Biochemist: The target is a DUF3077 domain-containing protein from Pseudomonas.

Target sequence: MNTVESIADDGIEHARYCTEQARWLNALGTSICDALVGGKASPDIRADRAKELASLICYLAHNLIHYSESRASEMEKELAAL

Starting nanobody: ELQLVESGGGLVQAGGSLTVSCAASGRTFSKSSLAWSRQAPGKERELVAGITSSDITLYADTVKGRFTISRDNAKNTLYLQMNSLKPEDTAMYYCAAILPDDDSPYGVNHYWGQGTQVTVSG

Folding the sequences together gives this model.
Amino acid sequence: MNTVESIADDGIEHARYCTEQARWLNALGTSICDALVGGKASPDIRADRAKELASLICYLAHNLIHYSESRASEMEKELAAL
Amino acid sequence: ELQLVESGGGLVQAGGSLTVSCAASGRTFSKSSLAWSRQAPGKERELVAGITSSDITLYADTVKGRFTISRDNAKNTLYLQMNSLKPEDTAMYYCAAILPDDDSPYGVNHYWGQGTQVTVSG
């Protein structure tokens, strides 16, 4: 059943999804800083670790962009059908 | 071209354990970042765990302490060990490999498989 209330519930669920992606960004960013600052590894090895962690950020961002665009399109269609 | 195939999914009772695997072919993923994501029906695909070639691991808060990501570069295989499974873990599980784009310092190429279904019954 499509109602204004159900469309709003879908938007809330997507906002919660975005919050979880932000928690991932915080964890990945923290890990990058830790890799660059500390440990016994050489600067070259630490840079490689940071680059690989940044690749996971890119994967996260790819998914976030895709699902956010898809969710917005679905919500626009639902609103138009009211 | 890198191809990824997930396996090991199935039906398991709540509280049980299951390991899913992801085998790569076409080229090695030994220098790439790898991830497990999952998608339940009607939900967005969410990142579950990630691992670097240096074995730095990260987990979603909802799976910390229960799930373990690992890789075996000799077998070109990624694993996710799932313990203390809950009905909320029911989803299609996808592995991914993230490699730098050869033609752009700012881009990456993403590779992922078709997924393996994990169903946890209460």

All structures and binding effects here are computed rather than measured, so they may be mistaken.

The first design is L34I in CDR1, numbering each chain sequentially. Binder Leu34 only grazes target Leu56. Is the replacement expected to enhance or reduce affinity?

Structural biologist: It is expected to reduce it, so the starting nanobody remains our template. The variant has no reliable placement on the target, which so slight a contact doesn't explain.

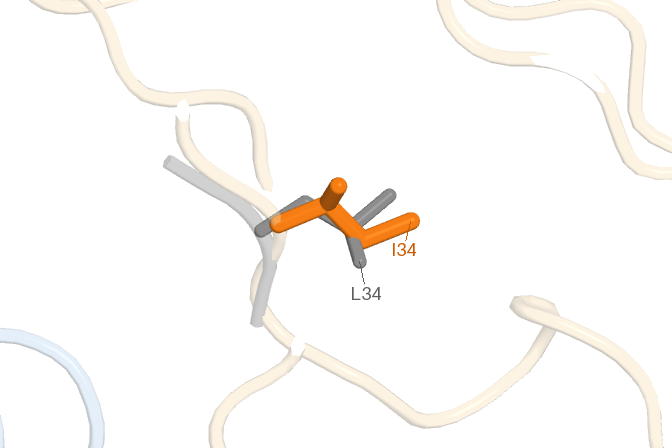
L34I, with no target residue near enough to draw; close-ups show old side chains gray, new ones orange and target residues blue. Only one of the repeated predictions is pictured each time, with dashes for its possible hydrogen bonds; some don't hold up in repeat predictions, and the text doesn't count them.

Biochemist: In CDR3, His110 rests against target Tyr59 and His62. Does H110F improve predicted binding, or is it a liability?

Structural biologist: It improves predicted binding greatly and becomes the template. Phe110 keeps both contacts and adds target Cys58. Its less polar ring probably suits this largely hydrophobic patch better.

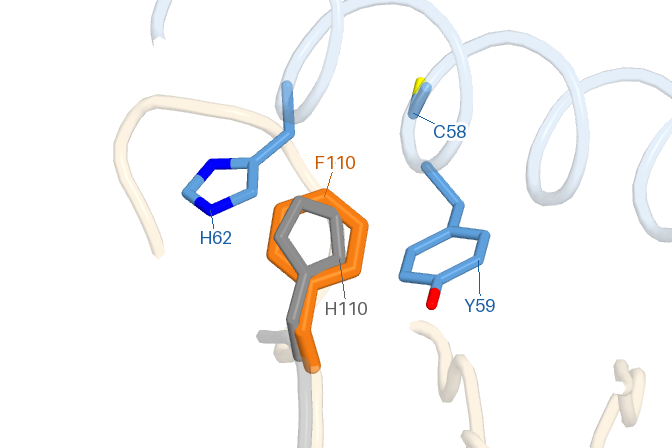
H110F with target Cys58, Tyr59 and His62.

Biochemist: Ser54 in CDR2 brushes target Arg49 and Glu52. Is S54Y an upgrade?

Structural biologist: No, a large predicted downgrade. Tyr54 meets target Ile45, Asp48 and Arg49 and hydrogen-bonds to Asp48, but binder Leu58 loses target Ala27. Accommodating the ring may shift the loop.

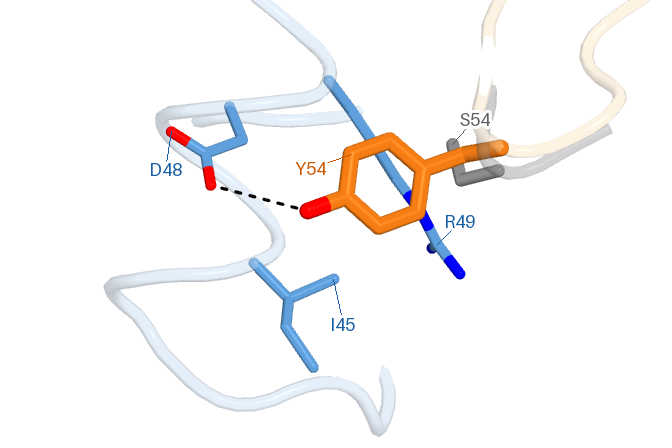
S54Y with target Ile45, Asp48 and Arg49.

Biochemist: Leu58 in CDR2 lies against target Trp24, Ala27 and Leu28. Is L58K predicted to improve on the template?

Structural biologist: No, it is a big step backward, with no dependable binding mode predicted. Lysine's charge is probably unwelcome among those nonpolar residues.

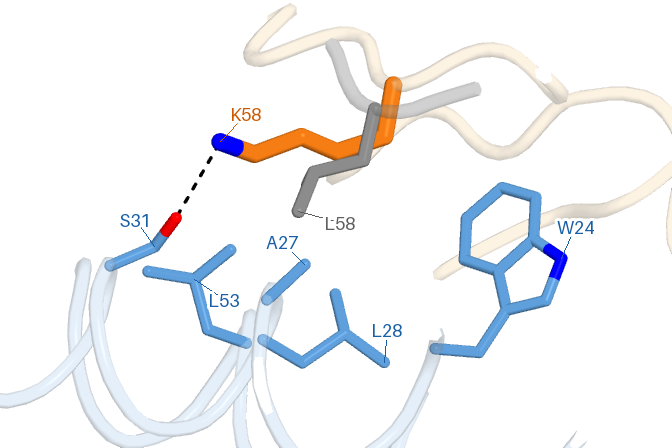
L58K with target Trp24, Ala27 and Leu28.

Biochemist: Ser33 in CDR1 hydrogen-bonds to the target's Ser55 and Glu52 backbone, and touches its Leu56. Would you estimate that S33F strengthens, weakens or preserves binding?

Structural biologist: It weakens it sharply, by this estimate, and the complex becomes uncertain. Phenylalanine lacks the hydroxyl and is probably too large here.

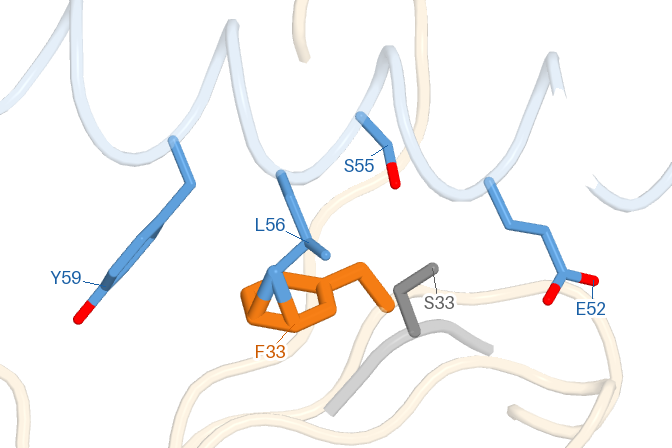
S33F with target Glu52, Ser55, Leu56 and Tyr59.

Biochemist: Ile51 in CDR2 hardly reaches target Leu56. Is I51Y expected to raise or lower affinity?

Structural biologist: It is expected to lower it substantially. Tyr51 makes no lasting target contact, binder Leu47 loses its backbone hydrogen bond to target Trp24, and binder Leu58 loses target Ala27. The bulky ring may distort the neighboring binding surface.

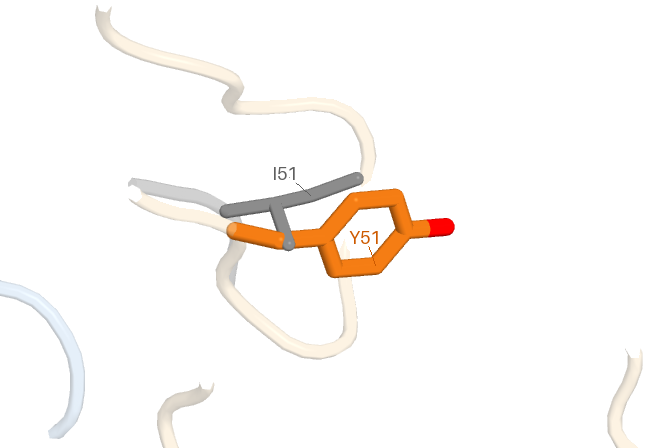
I51Y, with no target residue close enough to show.

Biochemist: Tyr59 in the binder's CDR2 skims target Trp24, while Ile98 in CDR3 presses on target Ser55 and Tyr59. Does Y59E with I98A help binding, or is it a liability?

Structural biologist: It's a serious predicted liability, leaving no credible docking. Alanine may leave a gap against the target helix, though the added charge could also be responsible.

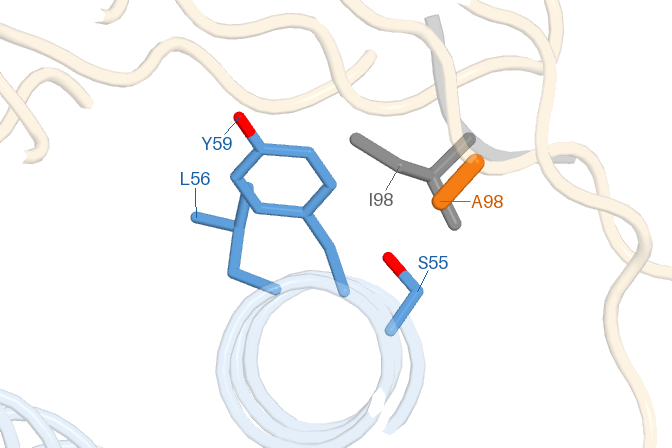
I98A with target Ser55, Leu56 and Tyr59.

Biochemist: Is L34M with L58F an upgrade? Binder Leu34 grazes target Leu56, and binder Leu58 covers target Trp24, Ala27 and Leu28.

Structural biologist: No, a steep downgrade in the prediction, with the binder's position unresolved. Phenylalanine may fit the patch poorly despite being hydrophobic, but its effect can't be separated from methionine's.

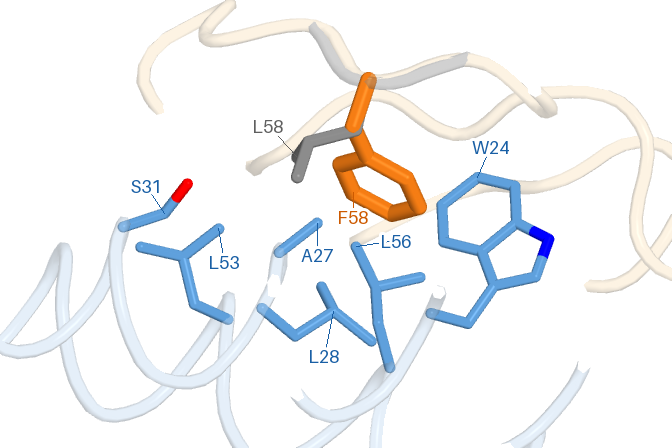
L58F laid onto the template's pose, with target Trp24, Ala27 and Leu28.

Biochemist: In CDR2, Ser53 hydrogen-bonds to target Glu52 through backbone and side chain, and Ser54 lightly touches target Arg49 and Glu52. Is S53Y with S54T predicted to be an improvement?

Structural biologist: No, a long step backward, and no convincing complex is predicted. The ring, the branched threonine or both may crowd the turn.

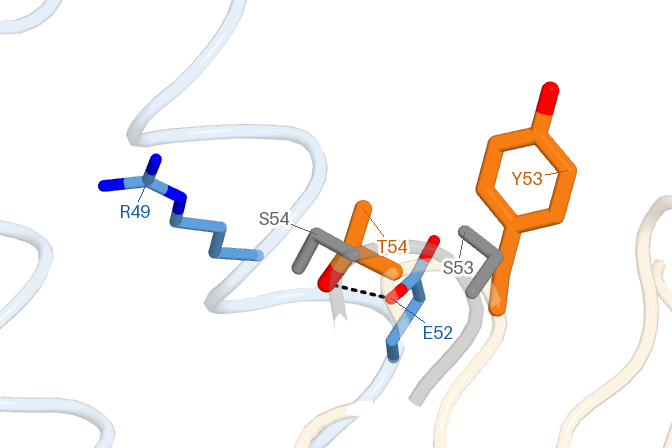
S53Y and S54T with target Arg49 and Glu52.

Biochemist: Also in CDR2, Thr52 contacts target Glu52 and Leu53, and Ile56 contacts target Arg49 and Leu53. Does T52H with I56M strengthen, weaken or preserve binding?

Structural biologist: It weakens it greatly, by this estimate, leaving no trustworthy contacts to inspect. The original branched side chains may fit closely around target Leu53, and either replacement could spoil that.

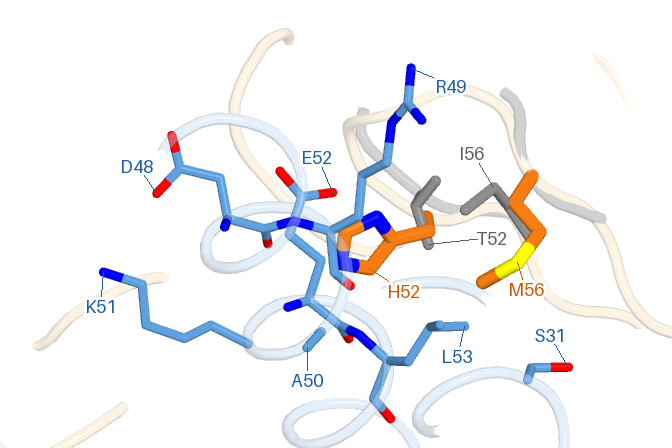
T52H and I56M laid onto the template's pose, with target Arg49, Glu52 and Leu53.

Biochemist: Binder Ile51 just reaches target Leu56, and Pro100 in CDR3 has no consistent target contact. Is I51L with P100F expected to enhance or reduce affinity?

Structural biologist: It is expected to enhance it, and both replacements join Phe110 in the template. Phe100 lies against target Lys51 and Ser55, Leu51 still only grazes Leu56, and binder Glu44 gains packing against target His14. The new ring contact is a plausible cause, but neither replacement is assessed alone.

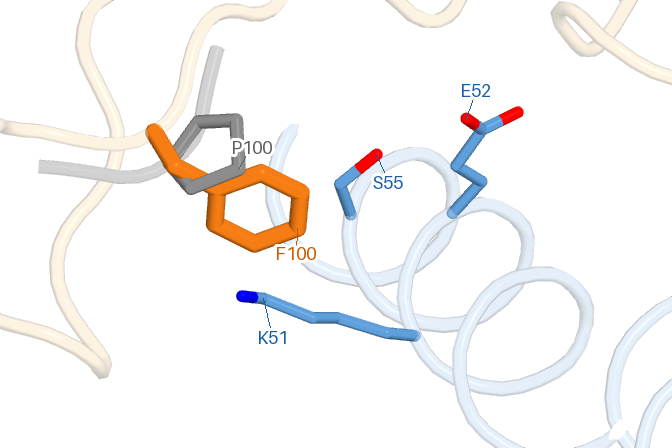
P100F with target Lys51, Glu52 and Ser55.

Biochemist: Binder Ser33 still hydrogen-bonds to the target's Glu52 backbone and Ser55, and touches its Leu56. Does S33D improve binding, or is it a liability?

Structural biologist: Neither; it's predicted to be about neutral, so the template keeps serine. Asp33 contacts target Glu52 and Ser55, retaining the Ser55 bond, and binder Thr52 gains a hydrogen bond to Glu52. These may offset repulsion between Asp33 and that glutamate.

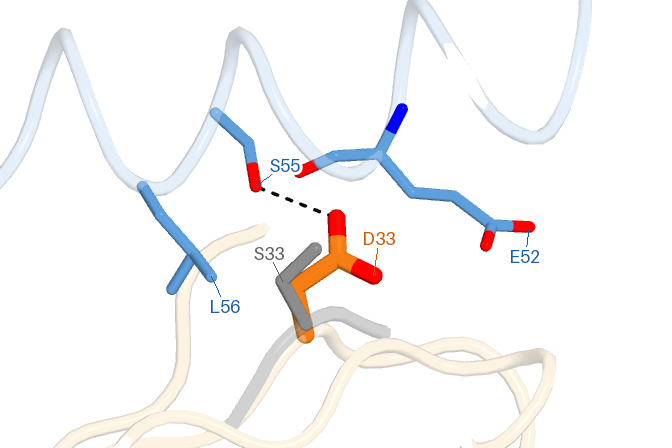
S33D with target Glu52, Ser55 and Leu56.

Biochemist: Binder Thr52 sits against target Glu52 and Leu53. Is T52Y an upgrade?

Structural biologist: No, a major predicted downgrade, without a settled binding mode. As with the design containing histidine here, a ring may simply lack room.

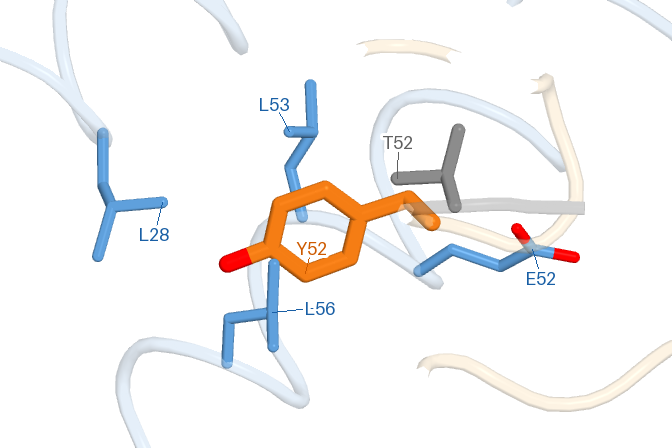
T52Y laid onto the template's pose, with target Leu28, Glu52, Leu53 and Leu56.

Biochemist: S33H puts histidine where binder Ser33 meets target Glu52, Ser55 and Leu56. Is it predicted to improve on the template?

Structural biologist: No, it falls far behind and cannot be placed reliably. With aspartate tolerated and both rings disfavored, size seems to be the constraint.

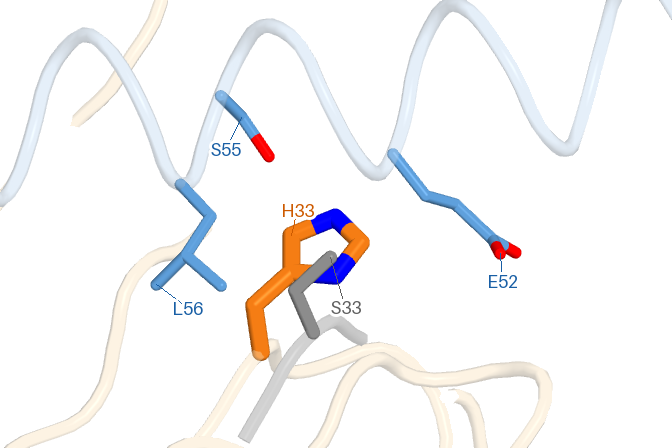
S33H with target Glu52, Ser55 and Leu56.

Biochemist: In the current template, Leu58 still covers target Trp24, Ala27 and Leu28. Does L58K strengthen, weaken or preserve binding in this setting?

Structural biologist: It weakens it severely, by this estimate. Lys58 keeps target Trp24 and hydrogen-bonds to target Ser31, while binder Arg45 gains a hydrogen bond to target Tyr67. Those bonds apparently cannot repay the lost nonpolar packing with Ala27 and Leu28.

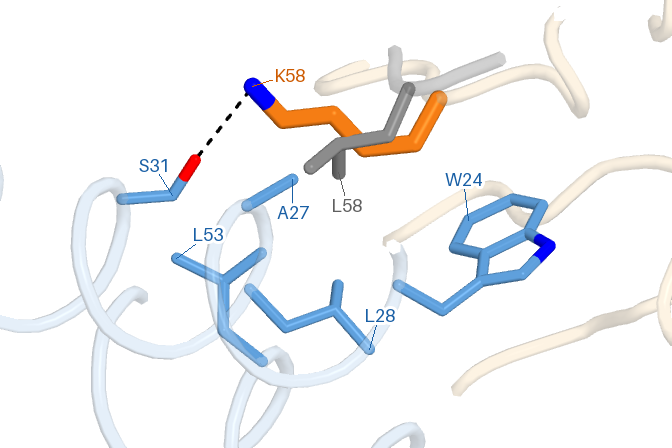
L58K with target Trp24, Ala27, Leu28 and Ser31.

Biochemist: Ala96, at the base of CDR3, touches target Tyr59. Is A96W expected to raise or lower affinity?

Structural biologist: It is expected to lower it drastically, and no clear arrangement emerges. Tryptophan probably takes up space the target's tyrosine needs.

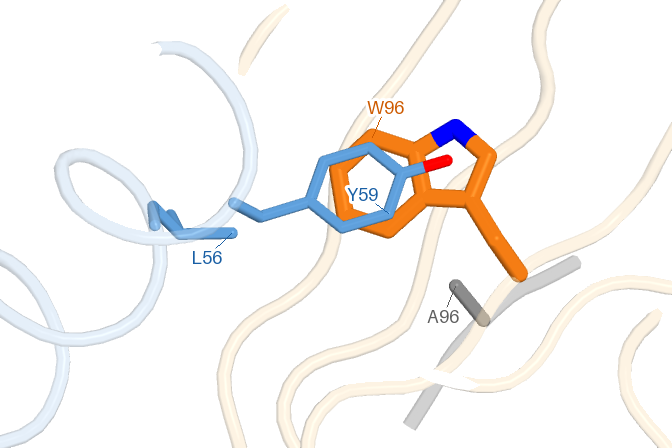
A96W with target Leu56 and Tyr59.

Biochemist: Binder Ser53 hydrogen-bonds to target Glu52. Does S53A improve binding, or is it a liability?

Structural biologist: It improves predicted binding and enters the template. Ala53 nestles against Glu52 without that bond. Perhaps the hydroxyl gains too little to repay shedding its water, and a methyl fits at less cost.

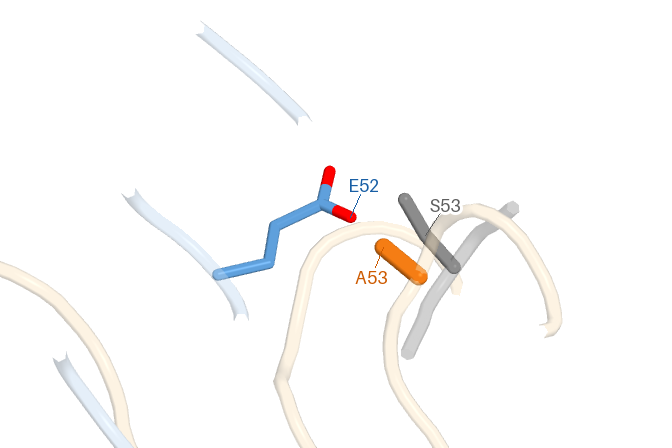
S53A with target Glu52.

Biochemist: Ala35 in CDR1 lies against target Tyr59. Is A35Y an upgrade?

Structural biologist: No, a heavy predicted downgrade, with the docking left uncertain. Like binder Ala96, this alanine probably leaves room for the target's ring.

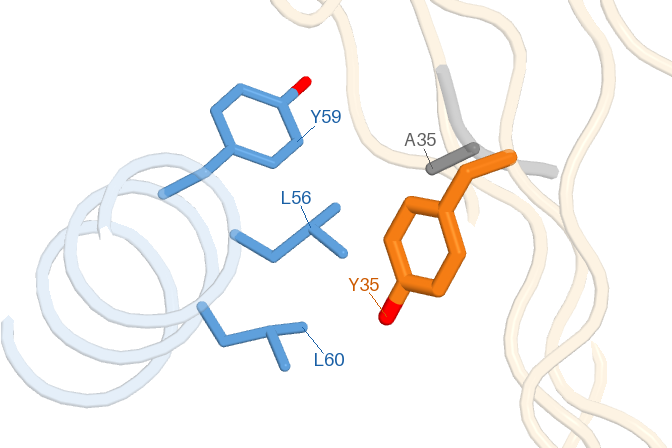
A35Y with target Leu56, Tyr59 and Leu60.

Biochemist: Which design ranks highest overall?

Structural biologist: The one carrying I51L, S53A, P100F and H110F. It is predicted to bind far better than the start, with a confidently modelled interface.

Its sequence: ELQLVESGGGLVQAGGSLTVSCAASGRTFSKSSLAWSRQAPGKERELVAGLTASDITLYADTVKGRFTISRDNAKNTLYLQMNSLKPEDTAMYYCAAILFDDDSPYGVNFYWGQGTQVTVSG

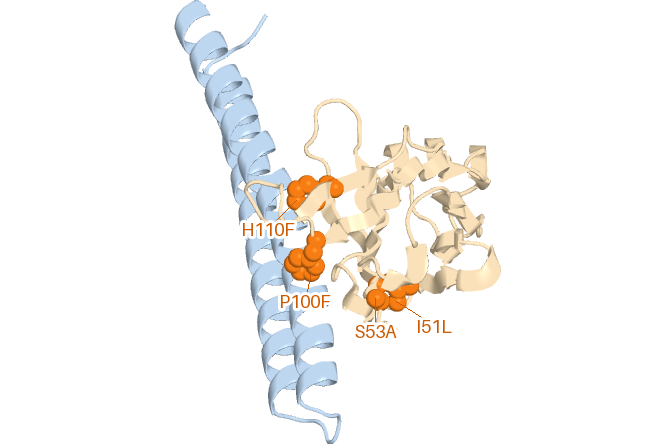
The whole final complex, with the target pale blue, the binder pale orange and side chains differing from the start as orange spheres.

Biochemist: What does this target want from a binder?

Structural biologist: The predictions favor closely fitted nonpolar packing along its helices. Target Tyr59 is central, surrounded by binder Ala35, Leu47, Ala96, Ile98 and Phe110, and hydrogen-bonded to binder Ser37. On the binder, they favor phenylalanine at 110 and possibly 100, leucine at 58, alanine at 53, and small side chains at 33, 35, 52, 54 and 96. In the best design, both Ser33 and Ser54 hydrogen-bond to target Glu52.

The framework contributes too, although no design varies these contacts: Gln39 hydrogen-bonds to target Tyr67, Glu44 forms a salt bridge with target Arg71, and the Arg45 and Leu47 backbones hydrogen-bond to target Tyr17 and Trp24, respectively.

The predictions argue against rings at the binder's small positions, tyrosine at 51, isoleucine at 34 and lysine at 58. Added contacts appear to help most when the existing packing stays intact.